A loop aspartate, flanked by an asparagine and an alanine, marked the site on this target, the molybdopterin synthase sulfur carrier subunit from Saccharibacter. Around it lay two phenylalanines, a proline-rich stretch and scattered charges. All structures and binding effects described here were model predictions, not experimental findings.

The target sequence: MMRITLEYFAQLRDLAGCTREERDIDAISLGTLYEQVRRDYQFPLERDQLRVAVNDAFASWDEAPHEGDMVVFIPPVTGG

The starting antibody Fv: VH: EVQLQQSGAELVKPGASVKLSCTASGFTFTFSFIHWVKQRPEQGLEWIGRILVDYGDAKYDPKFQGKATITADTSSNTAYLQLSSLTSEDTAVYYCARVDEEEYWGQGTTLTVSS VL: DIVLTQSQKFMSTSVGDRVSVTCKASQNVARHLAWYQQKPGQSPKALIYSASSRYSGVPDRFTGSGSGTDFTLTISNVQSEDLAEYFCQQNLGNTRTFGGGTKLEIK

Backbone model:
Amino acid sequence: MMRITLEYFAQLRDLAGCTREERDIDAISLGTLYEQVRRDYQFPLERDQLRVAVNDAFASWDEAPHEGDMVVFIPPVTGG
Amino acid sequence: EVQLQQSGAELVKPGASVKLSCTASGFTFTFSFIHWVKQRPEQGLEWIGRILVDYGDAKYDPKFQGKATITADTSSNTAYLQLSSLTSEDTAVYYCARVDEEEYWGQGTTLTVSS
Amino acid sequence: DIVLTQSQKFMSTSVGDRVSVTCKASQNVARHLAWYQQKPGQSPKALIYSASSRYSGVPDRFTGSGSGTDFTLTISNVQSEDLAEYFCQQNLGNTRTFGGGTKLEIK
Repeated sequence: MMRITLEYFAQLRDLAGCTREERDIDAISLGTLYEQVRRDYQFPLERDQLRVAVNDAFASWDEAPHEGDMVVFIPPVTGG
Repeated sequence: EVQLQQSGAELVKPGASVKLSCTASGFTFTFSFIHWVKQRPEQGLEWIGRILVDYGDAKYDPKFQGKATITADTSSNTAYLQLSSLTSEDTAVYYCARVDEEEYWGQGTTLTVSS
Repeated sequence: DIVLTQSQKFMSTSVGDRVSVTCKASQNVARHLAWYQQKPGQSPKALIYSASSRYSGVPDRFTGSGSGTDFTLTISNVQSEDLAEYFCQQNLGNTRTFGGGTKLEIK
């Protein structure tokens, strides 16, 4: 188990009901993490419709987070 | 190819403000983290902060809170660093960098604060 | 604040040698440690991310190692173009700090 911080923007923040939360997760990919979170909050966006960032740098969905990481799912800006 | 072109050298007086620019070319700069870094010869590199461009979401190292303001203009593909209440301690080279799976650095802007 | 200490400010070596640049973090940063090279008159260039992963185009003679608080950049078979200052950087969470730098001279 590792502890990470998740940060949400725009529609994802609204759907999650928070800007930021902490989770304890197993050693999984960012893609697998997103699918778990997507299911929890019923996010409508698929991975190819947004990007993931770790510690203020964009990352690949195939990477895994580590203890203390800040993971941010970044949807497109509405209207663009 | 992505390039970051920074504005030219500045000579300013203590107490003034300055706004440095960093323009992306070769592609639009949506979904970018633009970071700013200060370098002085004897003090090395200092991270100032970064902006998530599309959301205008800026974060700063506590040392630069109140000193630095980072903004971006997506219509011109330009990020800005504004420094206020300038002192001799602000004399430095300032770099912008786009941080992604790869890193792109601008060429740096020399700021000289002199009476 | 996470402070990174590069205890060697200045190192001198010869072509073909192996050198190690060290970086100590004031607290555990796991593997969130990068290495940068800055040649005279140039912008910094990223060499290593996540403690040990090389960026594209970085020669394999540059090796990063360590985790937690103690990190090393090893340059094997040093070349004359490796004349530069080397900085470590931590990027845990949403903060970033740099080490003070290590200047490597060759000859």

The prefixes H: and L: mark the antibody's heavy and light chains, each numbered sequentially. Residues without a prefix belong to the target.

The first round combined H:R50L and H:L52M. H:Arg50 had formed a salt bridge with that loop aspartate, Asp56, and H:Leu52 had rested against Phe9 and Ile74. Once these mutations were introduced, the predicted interaction weakened sharply. No reliable pose emerged. Leaving Asp56 without its positive partner was a plausible cause, though the methionine could have contributed.

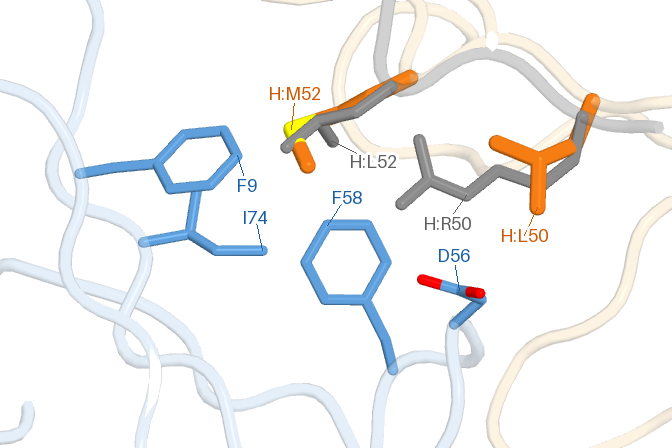
H:L52M and H:R50L near Phe9, Asp56, Phe58 and Ile74, with old side chains gray, new ones orange and target residues blue. Dashes in these pictures mark polar contacts in a single prediction; the discussion ignores those that don't recur across predictions.

Round two paired H:D100T with L:G93S. H:Asp100 had paired with Arg51 and touched Phe58, while the backbone of L:Gly93 had hydrogen-bonded to Asn55. The variant was probably indistinguishable in predicted affinity from the best design so far, and was set aside. H:Thr100 kept Phe58, which H:Leu52 also reached, but L:Ser93 made no lasting contact. Neither lost polar link seemed essential.

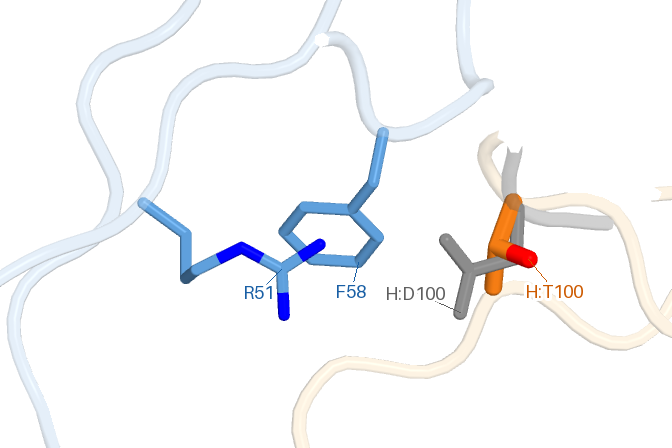
H:D100T beside Arg51 and Phe58.

Round three brought H:F31M and H:Y55K. H:Phe31 had lain against Arg51, Phe58, Ile74, Pro75 and Pro76. H:Tyr55 had covered Phe9, Ala10 and Val77 and hydrogen-bonded to the Pro75 backbone. With these mutations, the complex was expected to form less readily, and they were dropped. The model could not place the variant confidently, but a charged lysine seemed a poor match for such nonpolar neighbors.

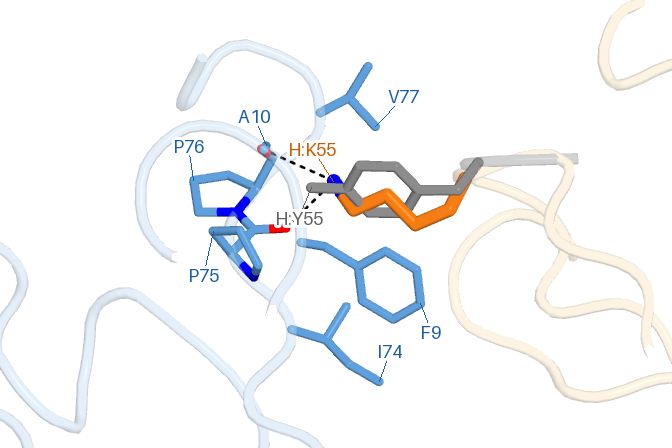
H:Y55K with Phe9, Ala10, Ile74, Pro75, Pro76 and Val77.

Round four tried H:D54P, where the aspartate had touched Val77. The modeled complex suggested essentially unchanged binding, so the starting design stayed. Proline still touched Val77, and elsewhere L:Ala30 met His66 and L:His32 settled against Asp69. The position apparently needed no negative charge.

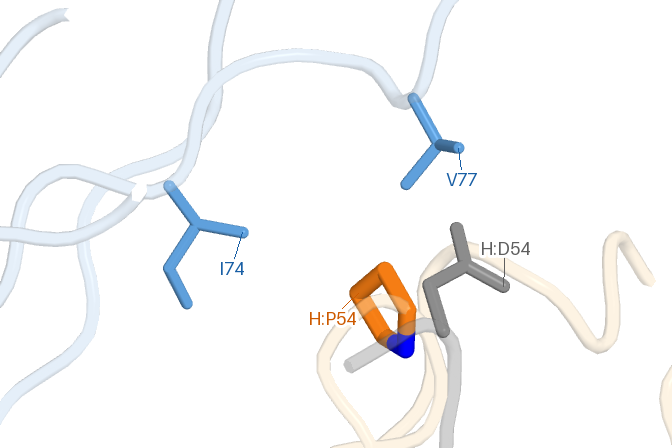
H:D54P beside Ile74 and Val77.

Round five introduced H:F33Y, H:Y55L and H:K59H. H:Phe33 had sat among Ala53, Asp56, Phe58 and Ile74, H:Tyr55 on the Phe9 patch, and H:Lys59 in a salt bridge with Glu7, near the similarly charged Arg20. The predicted result was a large loss relative to the best design so far. Without a trustworthy pose, an added hydroxyl, a missing ring and a lost charge all remained possible explanations.

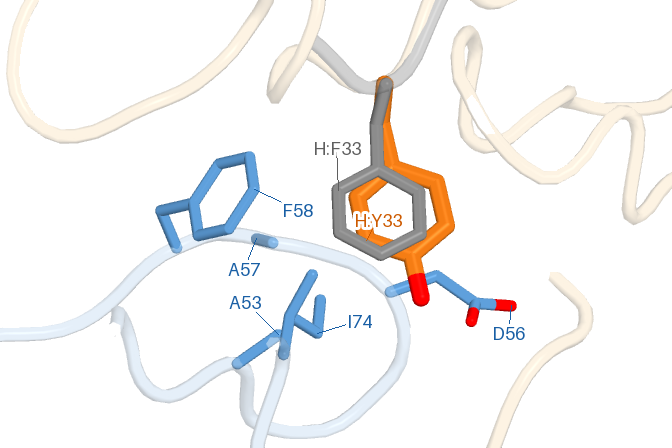
H:F33Y, laid onto the earlier design's pose, among Ala53, Asp56, Ala57, Phe58 and Ile74.

Round six made the conservative mutations H:L52I, at the contact with Phe9 and Ile74, and H:D100E, at the contact with Arg51 and Phe58. Together they weakened the predicted interaction and were discarded. Glutamate kept both partners, but isoleucine lost Ile74, and H:Lys59 switched from Glu7 to Asp56. Isoleucine branches closer to the backbone and may have fitted less well, though its effect was not isolated.

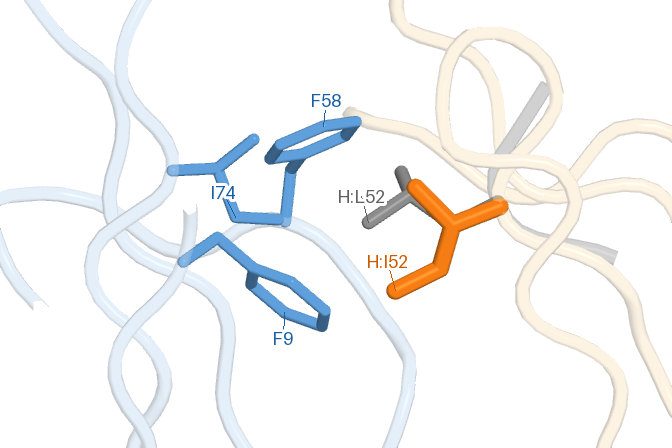
H:L52I with Phe9, Phe58 and Ile74.

Round seven tested H:D54E, lengthening the side chain that touched Val77. Predicted binding was probably no different from that of the best design so far, which was retained. Glutamate reached Pro76 as well and hydrogen-bonded to the Val77 backbone. The cost of ordering a flexible side chain may have canceled the benefit.

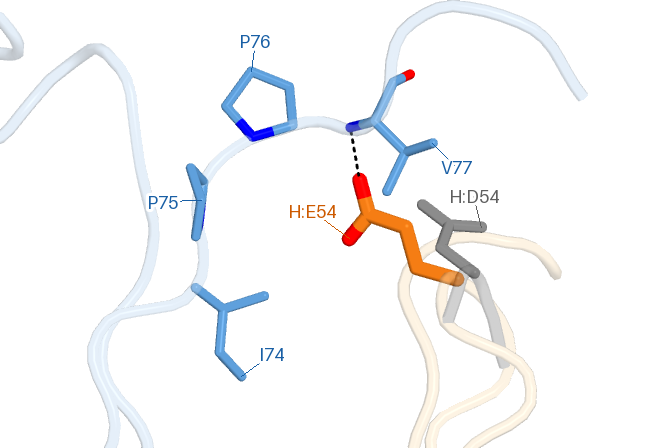
H:D54E alongside Ile74, Pro75, Pro76 and Val77.

Round eight joined H:F31Q with L:L92G. H:Phe31 had spanned the surface from Arg51 and Phe58 to Pro76, and L:Leu92 had touched Gly68. With both mutations, the complex was expected to form more readily, and this became the best design so far. Yet H:Gln31 only grazed Arg51 and Phe58, and L:Gly92 only brushed Gly68. L:Gly93 also lost its bond to Asn55, and L:Asn94 left Met70. The contacts did not explain the gain.

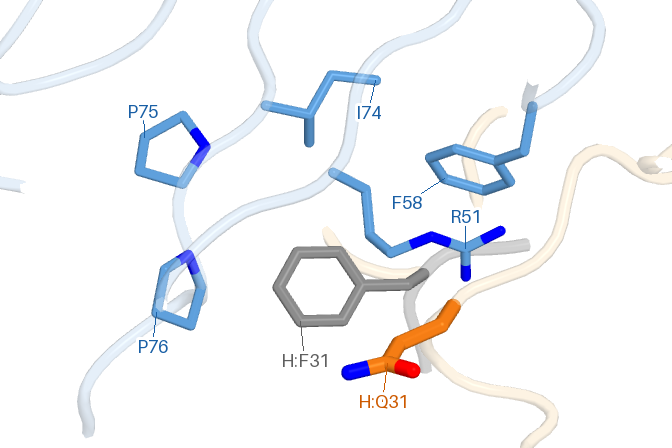
H:F31Q with Arg51, Phe58, Ile74, Pro75 and Pro76.

On that background, round nine added H:F33S, H:R50F and H:D57E. H:Phe33 had occupied its usual place, now also touching Ala57, H:Arg50 had paired with Asp56, and H:Asp57 had touched Phe9. The modeling suggested much looser binding, so the set was rejected. No dependable pose was found. Serine probably left a cavity and Asp56 again lost its arginine, but the effects could not be separated.

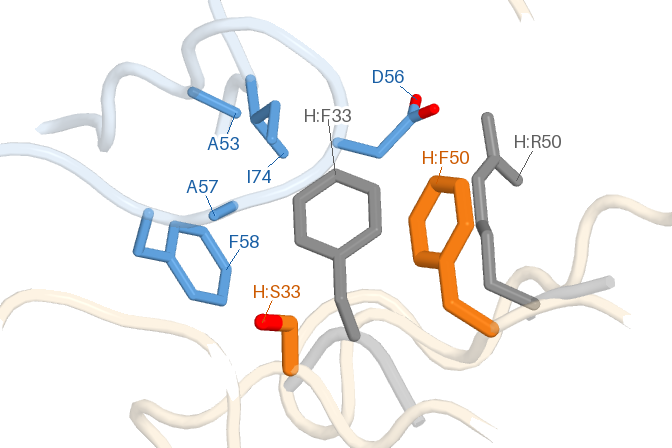
H:F33S and H:R50F near Ala53, Asp56, Ala57, Phe58 and Ile74.

Round ten applied H:H35R, H:K59R and H:D100R. H:His35 had hydrogen-bonded to the Asp56 backbone, H:Lys59 had paired with Asp56 in this design, and H:Asp100 with Arg51. The predicted result was a loss, and none was kept. H:Arg35 scarcely reached Asp56, although L:Arg96 gained a salt bridge there. H:Arg59 paired with Glu7 but approached Arg20, and H:Arg100 faced Arg51. Repulsion between positive charges was a likely contributor.

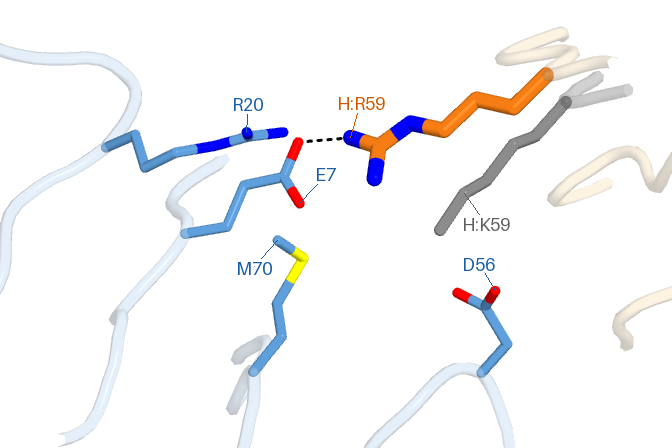
H:K59R with Glu7, Arg20, Asp56 and Met70.

Round eleven examined H:Y55L alone. The tyrosine had contacted Phe9, Ala10, Ile74, Pro75 and Val77, with a hydrogen bond to the Pro75 backbone. Once leucine was introduced, the predicted interaction weakened, so tyrosine stayed. Leucine lost Ala10 and Pro75, and H:Leu52 slipped off Phe9. Being nonpolar was apparently not enough, and a flat aromatic ring probably suited this patch better.

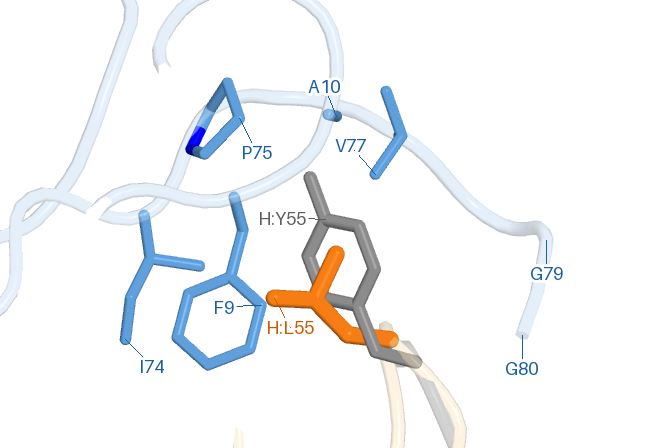
H:Y55L with Phe9, Ala10, Ile74, Pro75 and Val77.

Round twelve tried H:F33W, enlarging the ring that sat among Ala53, Asp56, Ala57, Phe58 and Ile74. The variant was predicted to be probably looser than the best design so far and was not adopted. Tryptophan touched the same residues, so the contacts gave no explanation. The space may simply have been sized for phenylalanine, consistent with the earlier tyrosine and serine variants.

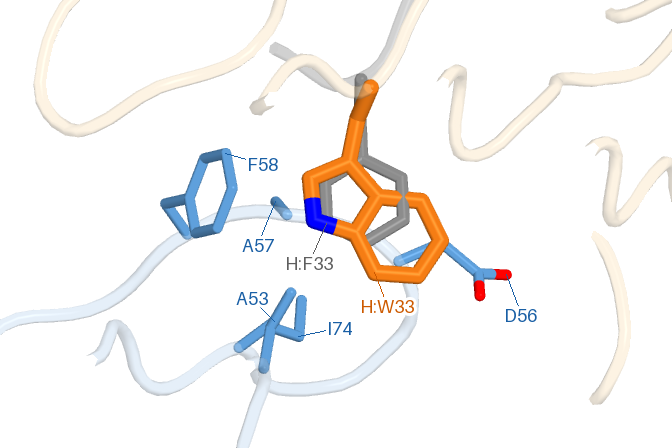
H:F33W among Ala53, Asp56, Ala57, Phe58 and Ile74.

Round thirteen combined H:D54Q and L:A30H. H:Asp54 had touched Val77, while L:Ala30 had only skimmed Glu67. With this pair, the complex was expected to form more readily, and both were carried forward. H:Gln54 kept Val77 and hydrogen-bonded to the Pro75 backbone, and L:His30 lay against His66, although H:Tyr55 lost its packing on Ile74, Pro75 and Val77. Glutamine can donate a hydrogen bond to a backbone carbonyl, unlike the residues tried there before, but the histidine could equally have been responsible.

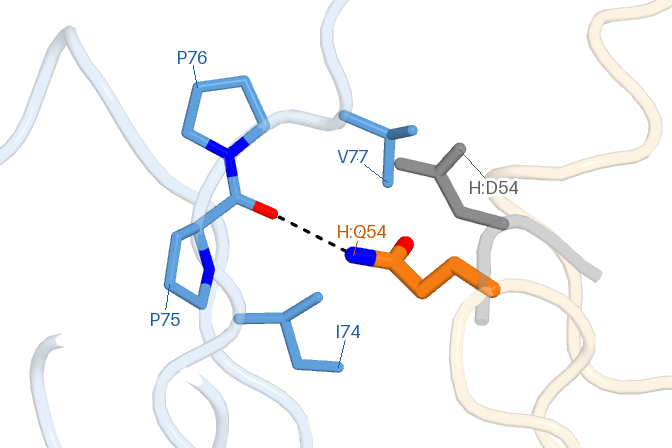
H:D54Q alongside Ile74, Pro75, Pro76 and Val77.

Round fourteen made the single mutation L:H32Y, where histidine had hydrogen-bonded to Asp69. The modeled complex suggested tighter binding, and the tyrosine was kept. It both hydrogen-bonded to and pressed against His66 and Asp69. Its longer reach probably suited this polar loop well enough to outweigh losses elsewhere: H:His35 gave up its bond to Asp56, and H:Phe33 and H:Val99 left Ala57.

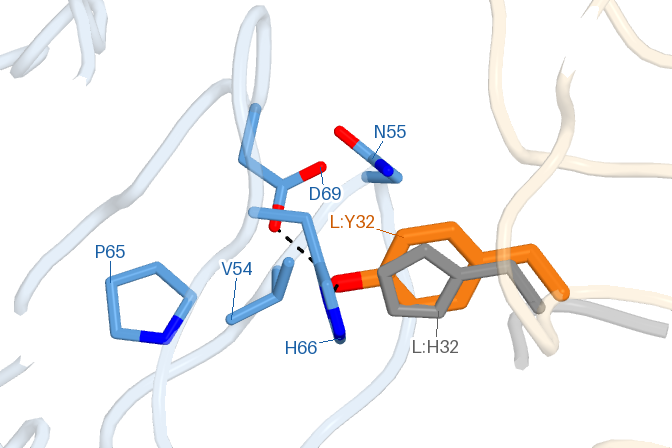
L:H32Y with Val54, Asn55, Pro65, His66 and Asp69.

Round fifteen introduced H:T30I, H:Y55F and L:T95L. H:Thr30 had touched Val77, H:Tyr55 had rested on Phe9 and Ala10, and L:Thr95 had had no regular target contact. The predicted result was a gain over the best design so far, and all three were retained. H:Ile30 lay against Val77, joined by H:Gln31, and H:Phe55 touched Phe9 and Pro75, while L:Leu95 still made no steady contact. A better nonpolar match that preserved the aromatic ring was plausible, though no single mutation could be credited.

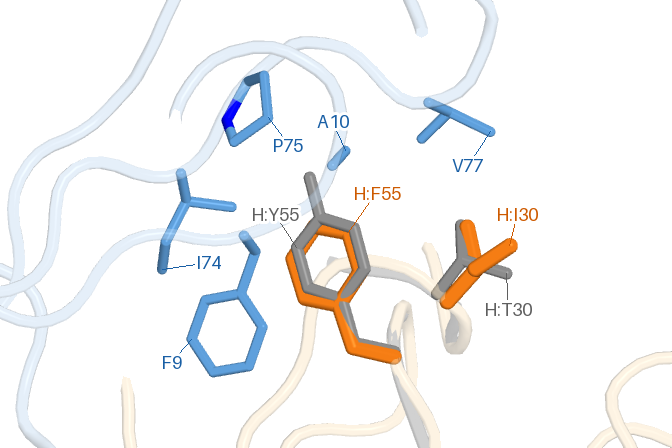
H:Y55F and H:T30I with Phe9, Ala10, Ile74, Pro75 and Val77.

That variant was the best overall, with a confidently modeled interface and predicted binding far better than at the start. It carried H:T30I, H:F31Q, H:D54Q, H:Y55F, L:A30H, L:H32Y, L:L92G and L:T95L.

Its sequence: VH: EVQLQQSGAELVKPGASVKLSCTASGFTFIQSFIHWVKQRPEQGLEWIGRILVQFGDAKYDPKFQGKATITADTSSNTAYLQLSSLTSEDTAVYYCARVDEEEYWGQGTTLTVSS VL: DIVLTQSQKFMSTSVGDRVSVTCKASQNVHRYLAWYQQKPGQSPKALIYSASSRYSGVPDRFTGSGSGTDFTLTISNVQSEDLAEYFCQQNGGNLRTFGGGTKLEIK

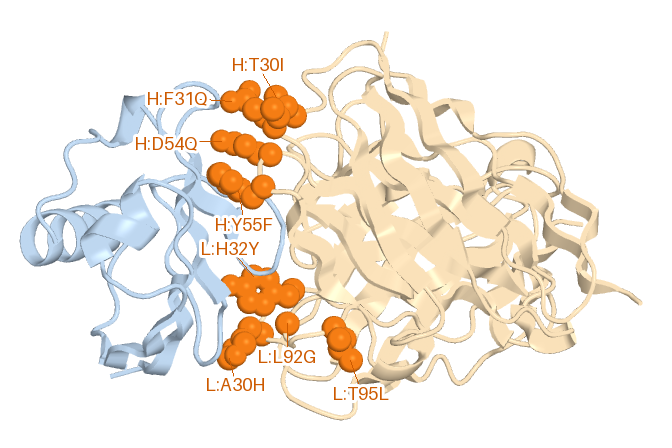
The whole final complex, with the target pale blue, the binder pale orange and side chains that differ from the start as orange spheres.

Taken together, the predictions favored a binder that met each part of the site with matching chemistry. Asp56 was served by the positive charges of H:Arg50 and H:Lys59, with L:Asn91 and L:Arg96 hydrogen-bonding to the Asn55–Asp56 stretch. The surface formed by Ala53, Phe58 and Ile74 suited phenylalanine at H:33, with leucine at H:52 bridging to Phe9. An aromatic ring at H:55 was preferred over Phe9 and Pro75, and the His66–Asp69 loop favored tyrosine at L:32. Less certainly, because they arrived with other mutations, the predictions supported glutamine at H:54 against the proline backbone, isoleucine at H:30 on Val77 and histidine at L:30 on His66.

The predictions argued against resizing H:Phe33 or removing the ring at H:55. On evidence from combined mutations only, they also disfavored replacing H:Arg50 with a nonpolar residue and placing positive charge opposite Arg51.